# Side-chain swaps in a minibinder against a CinA C-terminal domain-containing protein

The target is a CinA C-terminal domain-containing protein from Lactobacillales.

Target sequence: MTLEETLVNELLSRHITITAAESLTAGEFQSTLGNVPGVSEVFEGGFVTYSNQVKEQLLQIPSEVIDENGVVSEPTAIWMANQARSIMNKDLGVSFTGVAGPDTLEGDPAGTVWIGIAYGTQYTYAKQFHFTGDRNQIRAAAVKAGLEMALDMIHRY

Starting binder: MLKKIKQLIKPLEWLISNYAYYKKKLDEDPDDDESKEKVKFYAKYIKLIAKRLAKAIDEFIAEELQ

In silico complex, binder last:
Amino acid sequence: MTLEETLVNELLSRHITITAAESLTAGEFQSTLGNVPGVSEVFEGGFVTYSNQVKEQLLQIPSEVIDENGVVSEPTAIWMANQARSIMNKDLGVSFTGVAGPDTLEGDPAGTVWIGIAYGTQYTYAKQFHFTGDRNQIRAAAVKAGLEMALDMIHRY
Amino acid sequence: MLKKIKQLIKPLEWLISNYAYYKKKLDEDPDDDESKEKVKFYAKYIKLIAKRLAKAIDEFIAEELQ
């Protein structure tokens, strides 16, 4: 089974719902979930928030979070994950913010990615990754890591 | 106006829940640097959201008096 098939099957069997907020991955995580038959039972939609303004407007993230910490940061990833979860009224929110490249952003090189996860109101964290490769390889690696983090979260709790 | 208030209550609940989690860890191990940073992080945004909520309530009340 693919990683996304494994995740969706676990979500279905446990009755856990999922959403996401994607910046650099531009919808690829949600598209990957969409490849699994039956996913509509646990996934209704989510967000692609490619700009700071859209993160603030659609996810209702205080501008201070991004202004003070940068858009590629732990605080931003945490807020993106929780706000997606809360606004969509889902159990699990997964977020992606980072530098797909080829240029740097905020002094961070291409491949710097923060992935956030929020499970209910009690379990929230983000993890930093340093992926290599071209733009598409960085996005694909981030999607894989997000799937792994989501699966690990539901297995722990 | 009530929508704005409701939109602020949910993140406040989330922030308080995570503050409580890390505060408990810090009470159990005062030298846990991660918990020290997380307590400060969540306290900061609790304060920010609480101020915005108070403002939203003031605006709601002002409209009701007109």

All structures and outcomes here are computed predictions, and none comes from an experiment.

## K38R and Y45R

Making K38R and Y45R in the starting binder, our first parent, is predicted to impair binding severely. In the parent's second helix, K38 forms a salt bridge with target E74, while Y45 lies against target V65 and W79 and hydrogen-bonds to N69. The variant cannot be placed reliably, so its contacts are unknown, but arginine plausibly suits that hydrophobic patch poorly.

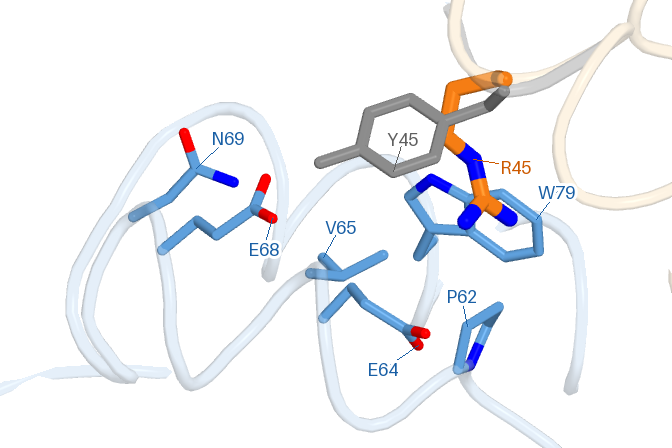
Y45R overlaid on the parent's pose near target V65, N69 and W79, with the old side chain gray, the new one orange and target residues blue. These views use one predicted model apiece and draw its polar contacts as dashes; the text counts only contacts that most of the models share.

## Q7K and F41Y

Q7K with F41Y is expected to hurt. Binder position 7 still touches target Q60, position 41 still rests on target P75, and binder N18 even gains a hydrogen bond to target T124. These contacts do not explain the setback, and the parent stays.

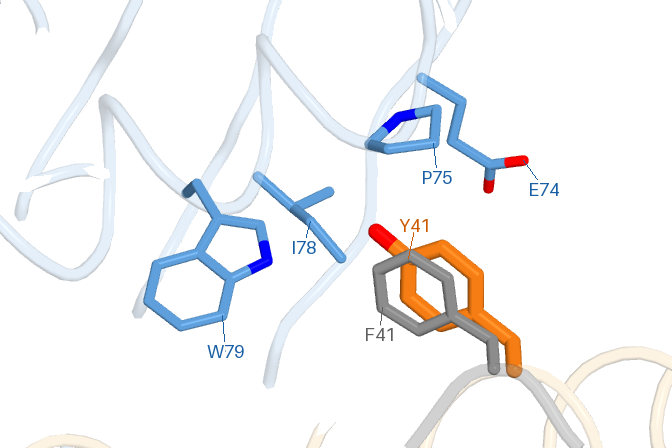
F41Y beside target E74, P75, I78 and W79.

## S17E and F41Y

Pairing S17E with F41Y is predicted to impair binding sharply. On the binder's first helix, S17 hydrogen-bonds to the backbone of target T121, which glutamate only grazes. The new Y41 bonds to target W79, and binder Y45 switches its hydrogen bond from target N69 to E68. Binder P11 also loses target W79, so the cost may be spread across both helices.

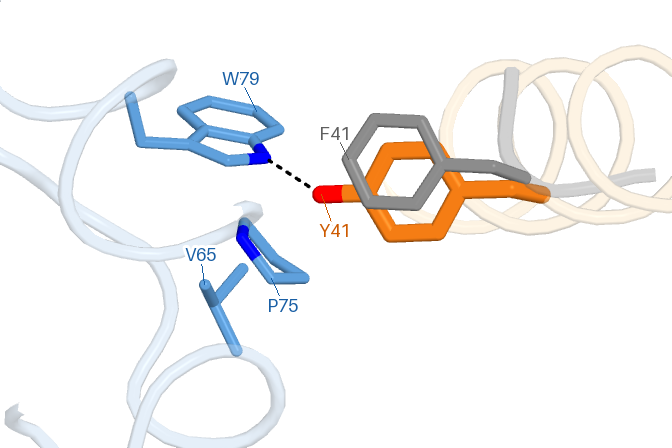
F41Y with target V65, P75 and W79.

## K10R and N18Q

K10R and N18Q leave predicted binding about the same. Binder R10 hydrogen-bonds to the backbone of target S86, which lysine hardly reaches, and binder Q18 bonds to the target backbone at Q122 as well as T121. Binder W14 loses its bond to target N82, perhaps offsetting those gains. Neither swap is kept.

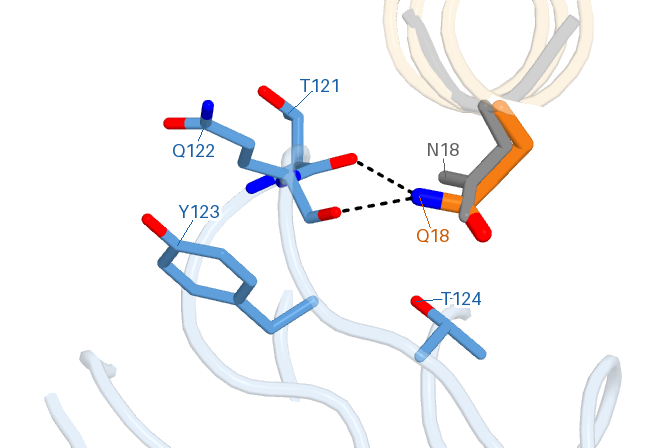
N18Q alongside target T121 through T124.

## K38R and R52Q

The variant carrying K38R and R52Q is expected to hurt binding. Binder R38 preserves the salt bridge to target E74, but Q52 gives up arginine's bridge to target E64 and most of its contact with P62. The lost charge at 52 is the likelier cause, though neither swap is tested alone.

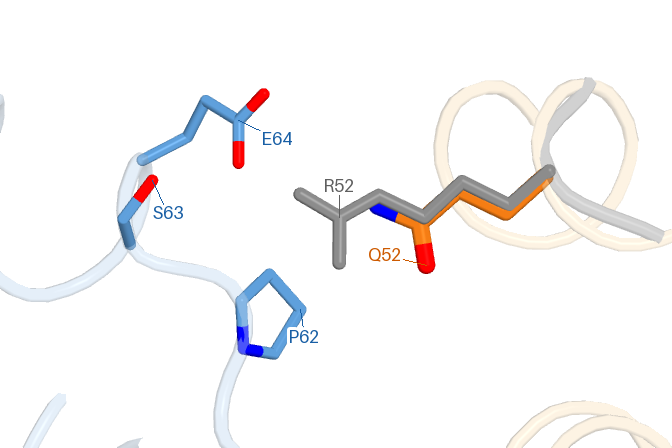
R52Q near target P62, S63 and E64.

## S17N and R52K

Together, S17N and R52K are predicted to improve binding, and this variant becomes the parent. Binder N17 hydrogen-bonds to target T121, replacing serine's backbone bond, and extends to Q122. Binder K52 lets go of target P62 but retains the E64 salt bridge, suggesting that charge matters more there than arginine's bulk. Binder F41 also picks up target I78. The credit belongs to the pair.

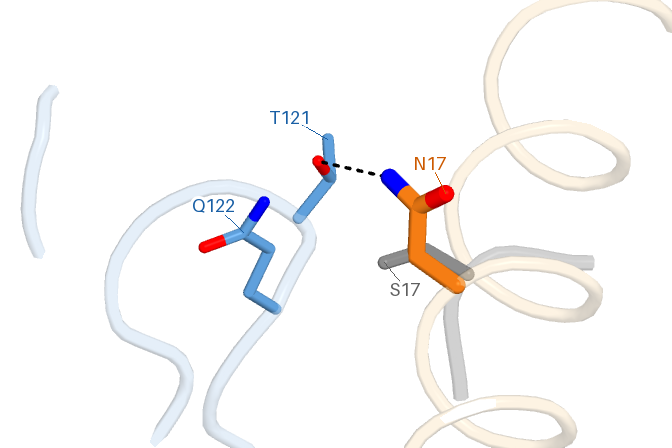
S17N next to target T121 and Q122.

## F41Y and L48H

On the new parent, F41Y with L48H is expected to hurt badly. Binder Y41 trades contact with target I78 for a hydrogen bond to W79, and binder Y45 again switches from target N69 to E68. Binder H48 keeps leucine's contact with target E64 but loses P62. Every variant with F41Y fares poorly, which suggests the hydroxyl is unwelcome, although another swap always accompanies it.

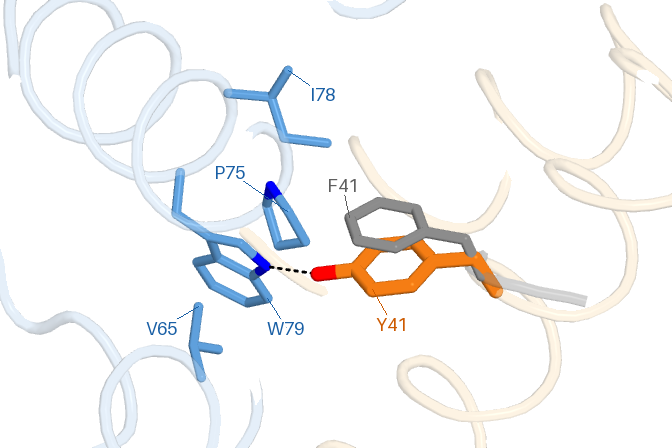
F41Y among target V65, P75, I78 and W79.

## N18R and Y45F

Little change in binding is predicted for N18R with Y45F, so the parent stands. Binder R18 bonds to the target backbone at Q122 and T124 instead of T121. Binder F45 loses the bond to target N69 but holds V65 and W79 and adds P75. Unless R18 is masking a loss, the ring at 45 matters more than its hydroxyl.

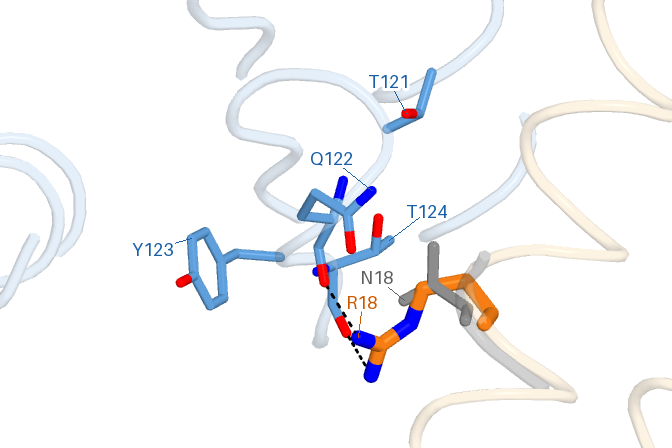
N18R along target T121, Q122, Y123 and T124.

## W14M and F41I

W14M and F41I are predicted to impair binding greatly. Binder W14 spans a target helix and the neighboring loop and strand, touching I78, W79, N82, T121 and T124 and hydrogen-bonding to N82 and T124. Methionine keeps only the packing against I78 and N82. Binder I41 has no lasting contact where phenylalanine covers target P75 and I78. Hydrophobicity without a broad ring seems insufficient at one or both positions.

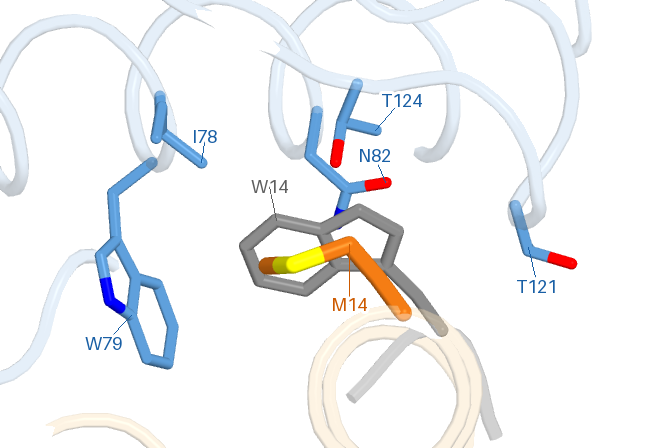
W14M facing target I78, W79, N82, T121 and T124.

## Q7I and Y21N

With Q7I and Y21N, expected binding is essentially unchanged. Binder I7 still meets target Q60, while binder N21 replaces tyrosine's contact with target Y123 by hydrogen bonds to Q122. Binder W14 loses its bond to target N82. The exchanges may roughly cancel, and neither swap goes forward.

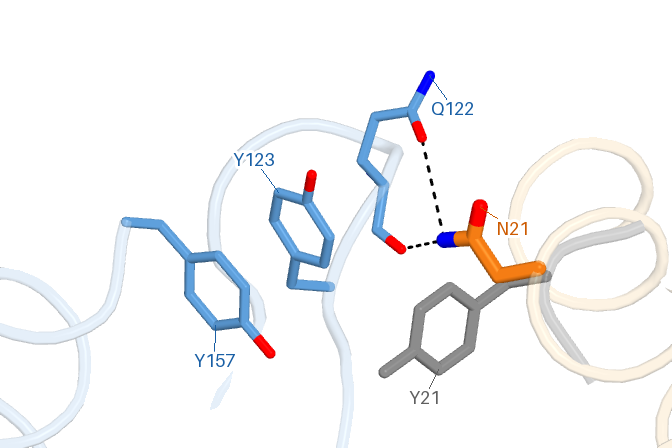
Y21N near target Q122, Y123 and Y157.

## K44M and K52S

Combining K44M and K52S is expected to hurt. The parent's lysines form salt bridges with target E68 and E64, respectively, and neither replacement holds a stable contact. As with R52Q, the result suggests that this acidic target helix prefers positive partners.

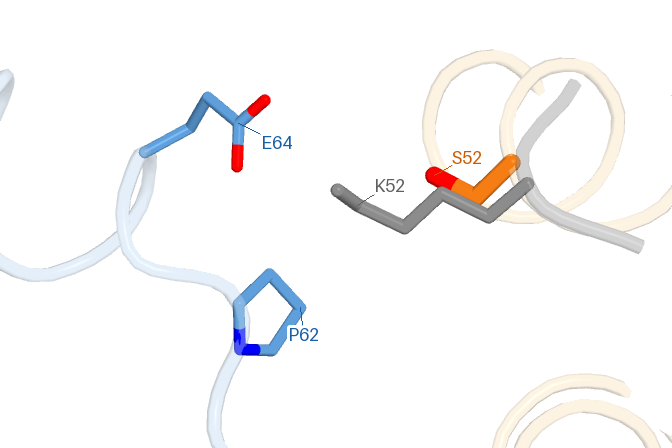
K52S opposite target P62 and E64.

## E37H and Y42F

E37H plus Y42F is predicted to improve binding, and both swaps enter the parent. Binder E37 sits close to target E74, acid against acid, whereas histidine rests against E74 and hydrogen-bonds to it. Binder position 42 only skims the target with either ring. Elsewhere, binder Y22 gains a bond to the backbone of target T124. Relief of charge repulsion is the natural reading, though a contribution from Y42F cannot be excluded.

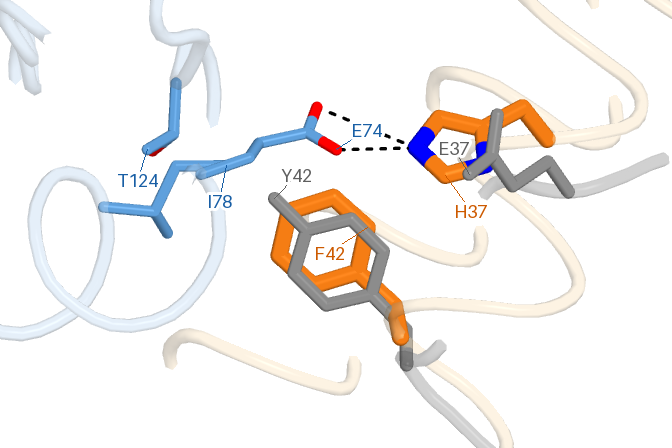
E37H and Y42F with target E74, I78 and T124.

## H37G and Y45S

H37G with Y45S is expected to hurt a great deal. Glycine at binder position 37 abandons the new contact with target E74. Binder S45 only brushes target W79 and loses V65, P75 and N69 altogether. Set beside the tolerated Y45F, this fits a need for the ring, while glycine may also loosen the binder's helix.

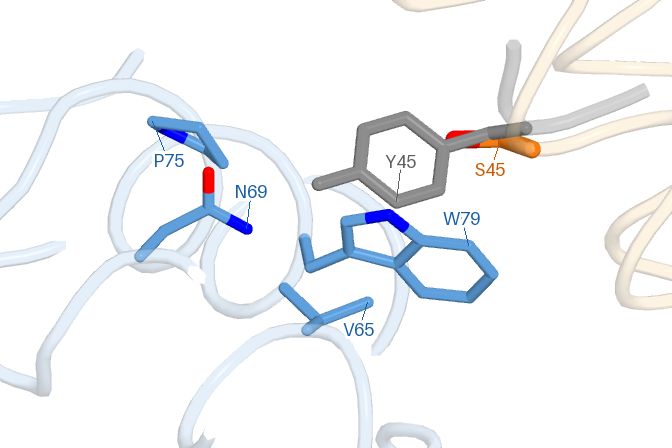
Y45S beside target V65, N69, P75 and W79.

## W14L and N18P

Introducing W14L and N18P is predicted to impair binding severely. Binder L14 loses all of tryptophan's contacts and touches target S86 instead. Binder P18 still meets target Q122 but lacks asparagine's hydrogen bonds to T121 and T124. Binder Q7 and N17 lose contacts too, as might follow if the first helix shifts without its tryptophan or bends at the proline.

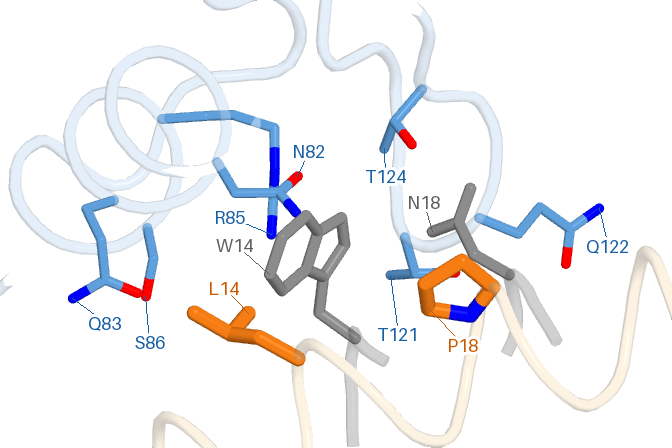
W14L and N18P near target N82, S86, T121, Q122 and T124.

## Q7Y and L48Y

The swaps Q7Y and L48Y are expected to hurt. Binder Y7 stays against target Q60, and binder Y48 keeps leucine's contact with target E64 while hydrogen-bonding to it and reaching P62. The contacts offer no explanation here, since added interactions accompany a poorer prediction.

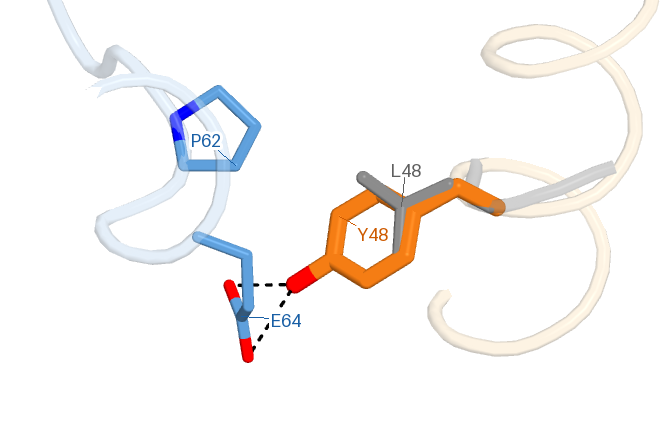
L48Y next to target P62 and E64.

## F41W and Y45N

F41W together with Y45N is predicted to impair binding strongly. Binder W41 adds target W79 to its contacts with P75 and I78. Binder N45, however, offers only a hydrogen bond to target W79 in place of tyrosine's broad coverage, and binder H37 no longer nestles against target E74. A larger ring at 41 apparently cannot replace the one at 45.

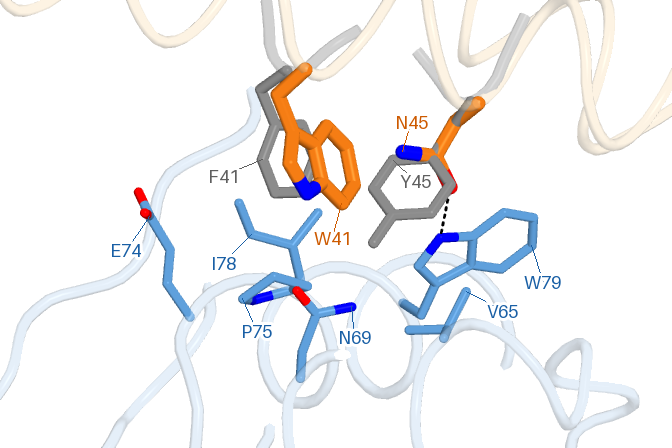
F41W and Y45N among target V65, N69, P75, I78 and W79.

## P11Q and K38Y

P11Q and K38Y are expected to help, and the variant becomes the parent. Binder Q11 keeps proline's contact with target W79, adds Q83 and hydrogen-bonds to the Q60 backbone. Binder Y38 exchanges the salt bridge with target E74 for a hydrogen bond, lies against E74, I78 and Y125, and bonds to the A126 backbone. Wider coverage and removal of a helical proline could both contribute, but their shares cannot be separated.

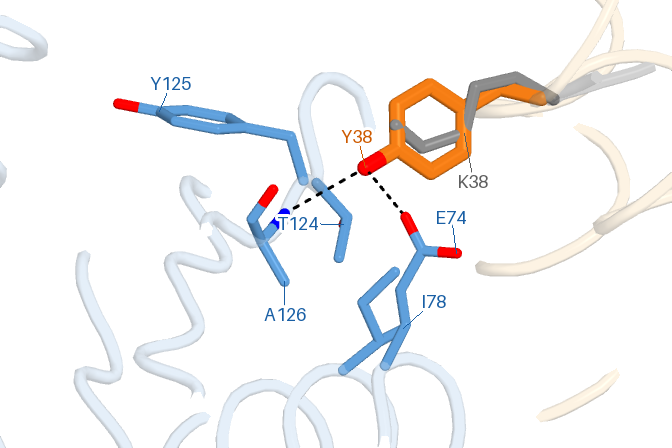
K38Y with target E74, I78, T124, Y125 and A126.

## Q7R and I49L

Q7R with I49L makes no appreciable difference to predicted binding, and the parent is retained. Binder R7 touches target Q60 without glutamine's hydrogen bond, and binder L49 meets target W79 as isoleucine does. Both positions seem to allow some latitude.

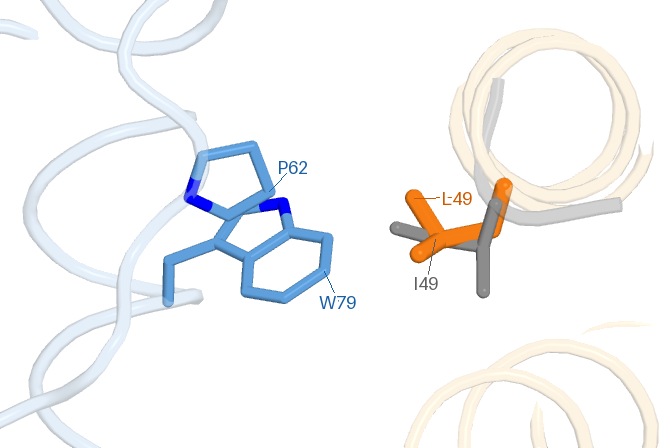
I49L beside target P62 and W79.

## What this target wants from a binder

The best design carries P11Q, S17N, E37H, K38Y, Y42F and R52K. It is predicted to bind far better than the starting binder, with a confidently modelled interface.

Final binder: MLKKIKQLIKQLEWLINNYAYYKKKLDEDPDDDESKHYVKFFAKYIKLIAKKLAKAIDEFIAEELQ

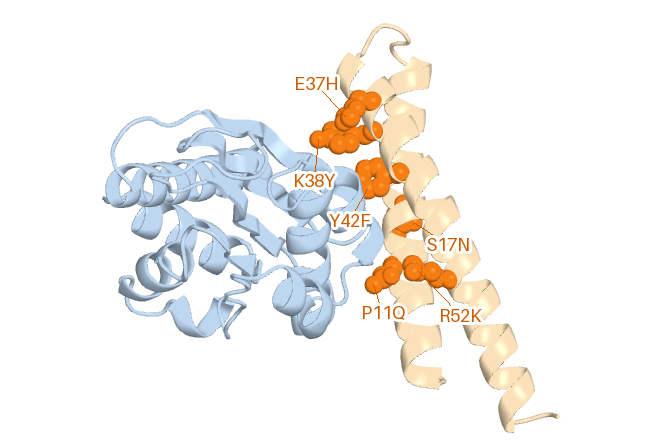
The final complex, with the target pale blue, the binder pale orange and side chains that differ from the start as orange spheres.

The predictions favor an aromatic center, with binder W14, F41 and Y45 covering target V65, P75, I78 and W79, and aliphatic binder L15 and I49 also meeting W79. Phenylalanine appears acceptable at 45. Along the first helix, they favor amides at binder positions 11, 17 and 18, which hydrogen-bond to target Q60, T121 and T124.

Opposite target E64 and E68, the predictions favor positive side chains at binder positions 52 and 44. Near target E74, the preferred partners are histidine at 37 and tyrosine at 38, which combine packing with hydrogen bonding.

Because the swaps come in pairs, each single-position lesson remains an inference. With that caution, the predictions argue against shrinking binder W14, removing the ring at 45, adding a hydroxyl at 41, putting histidine or tyrosine at 48, neutralizing 52, placing an acid at 17 or 37, or introducing proline or glycine into the contacting helices.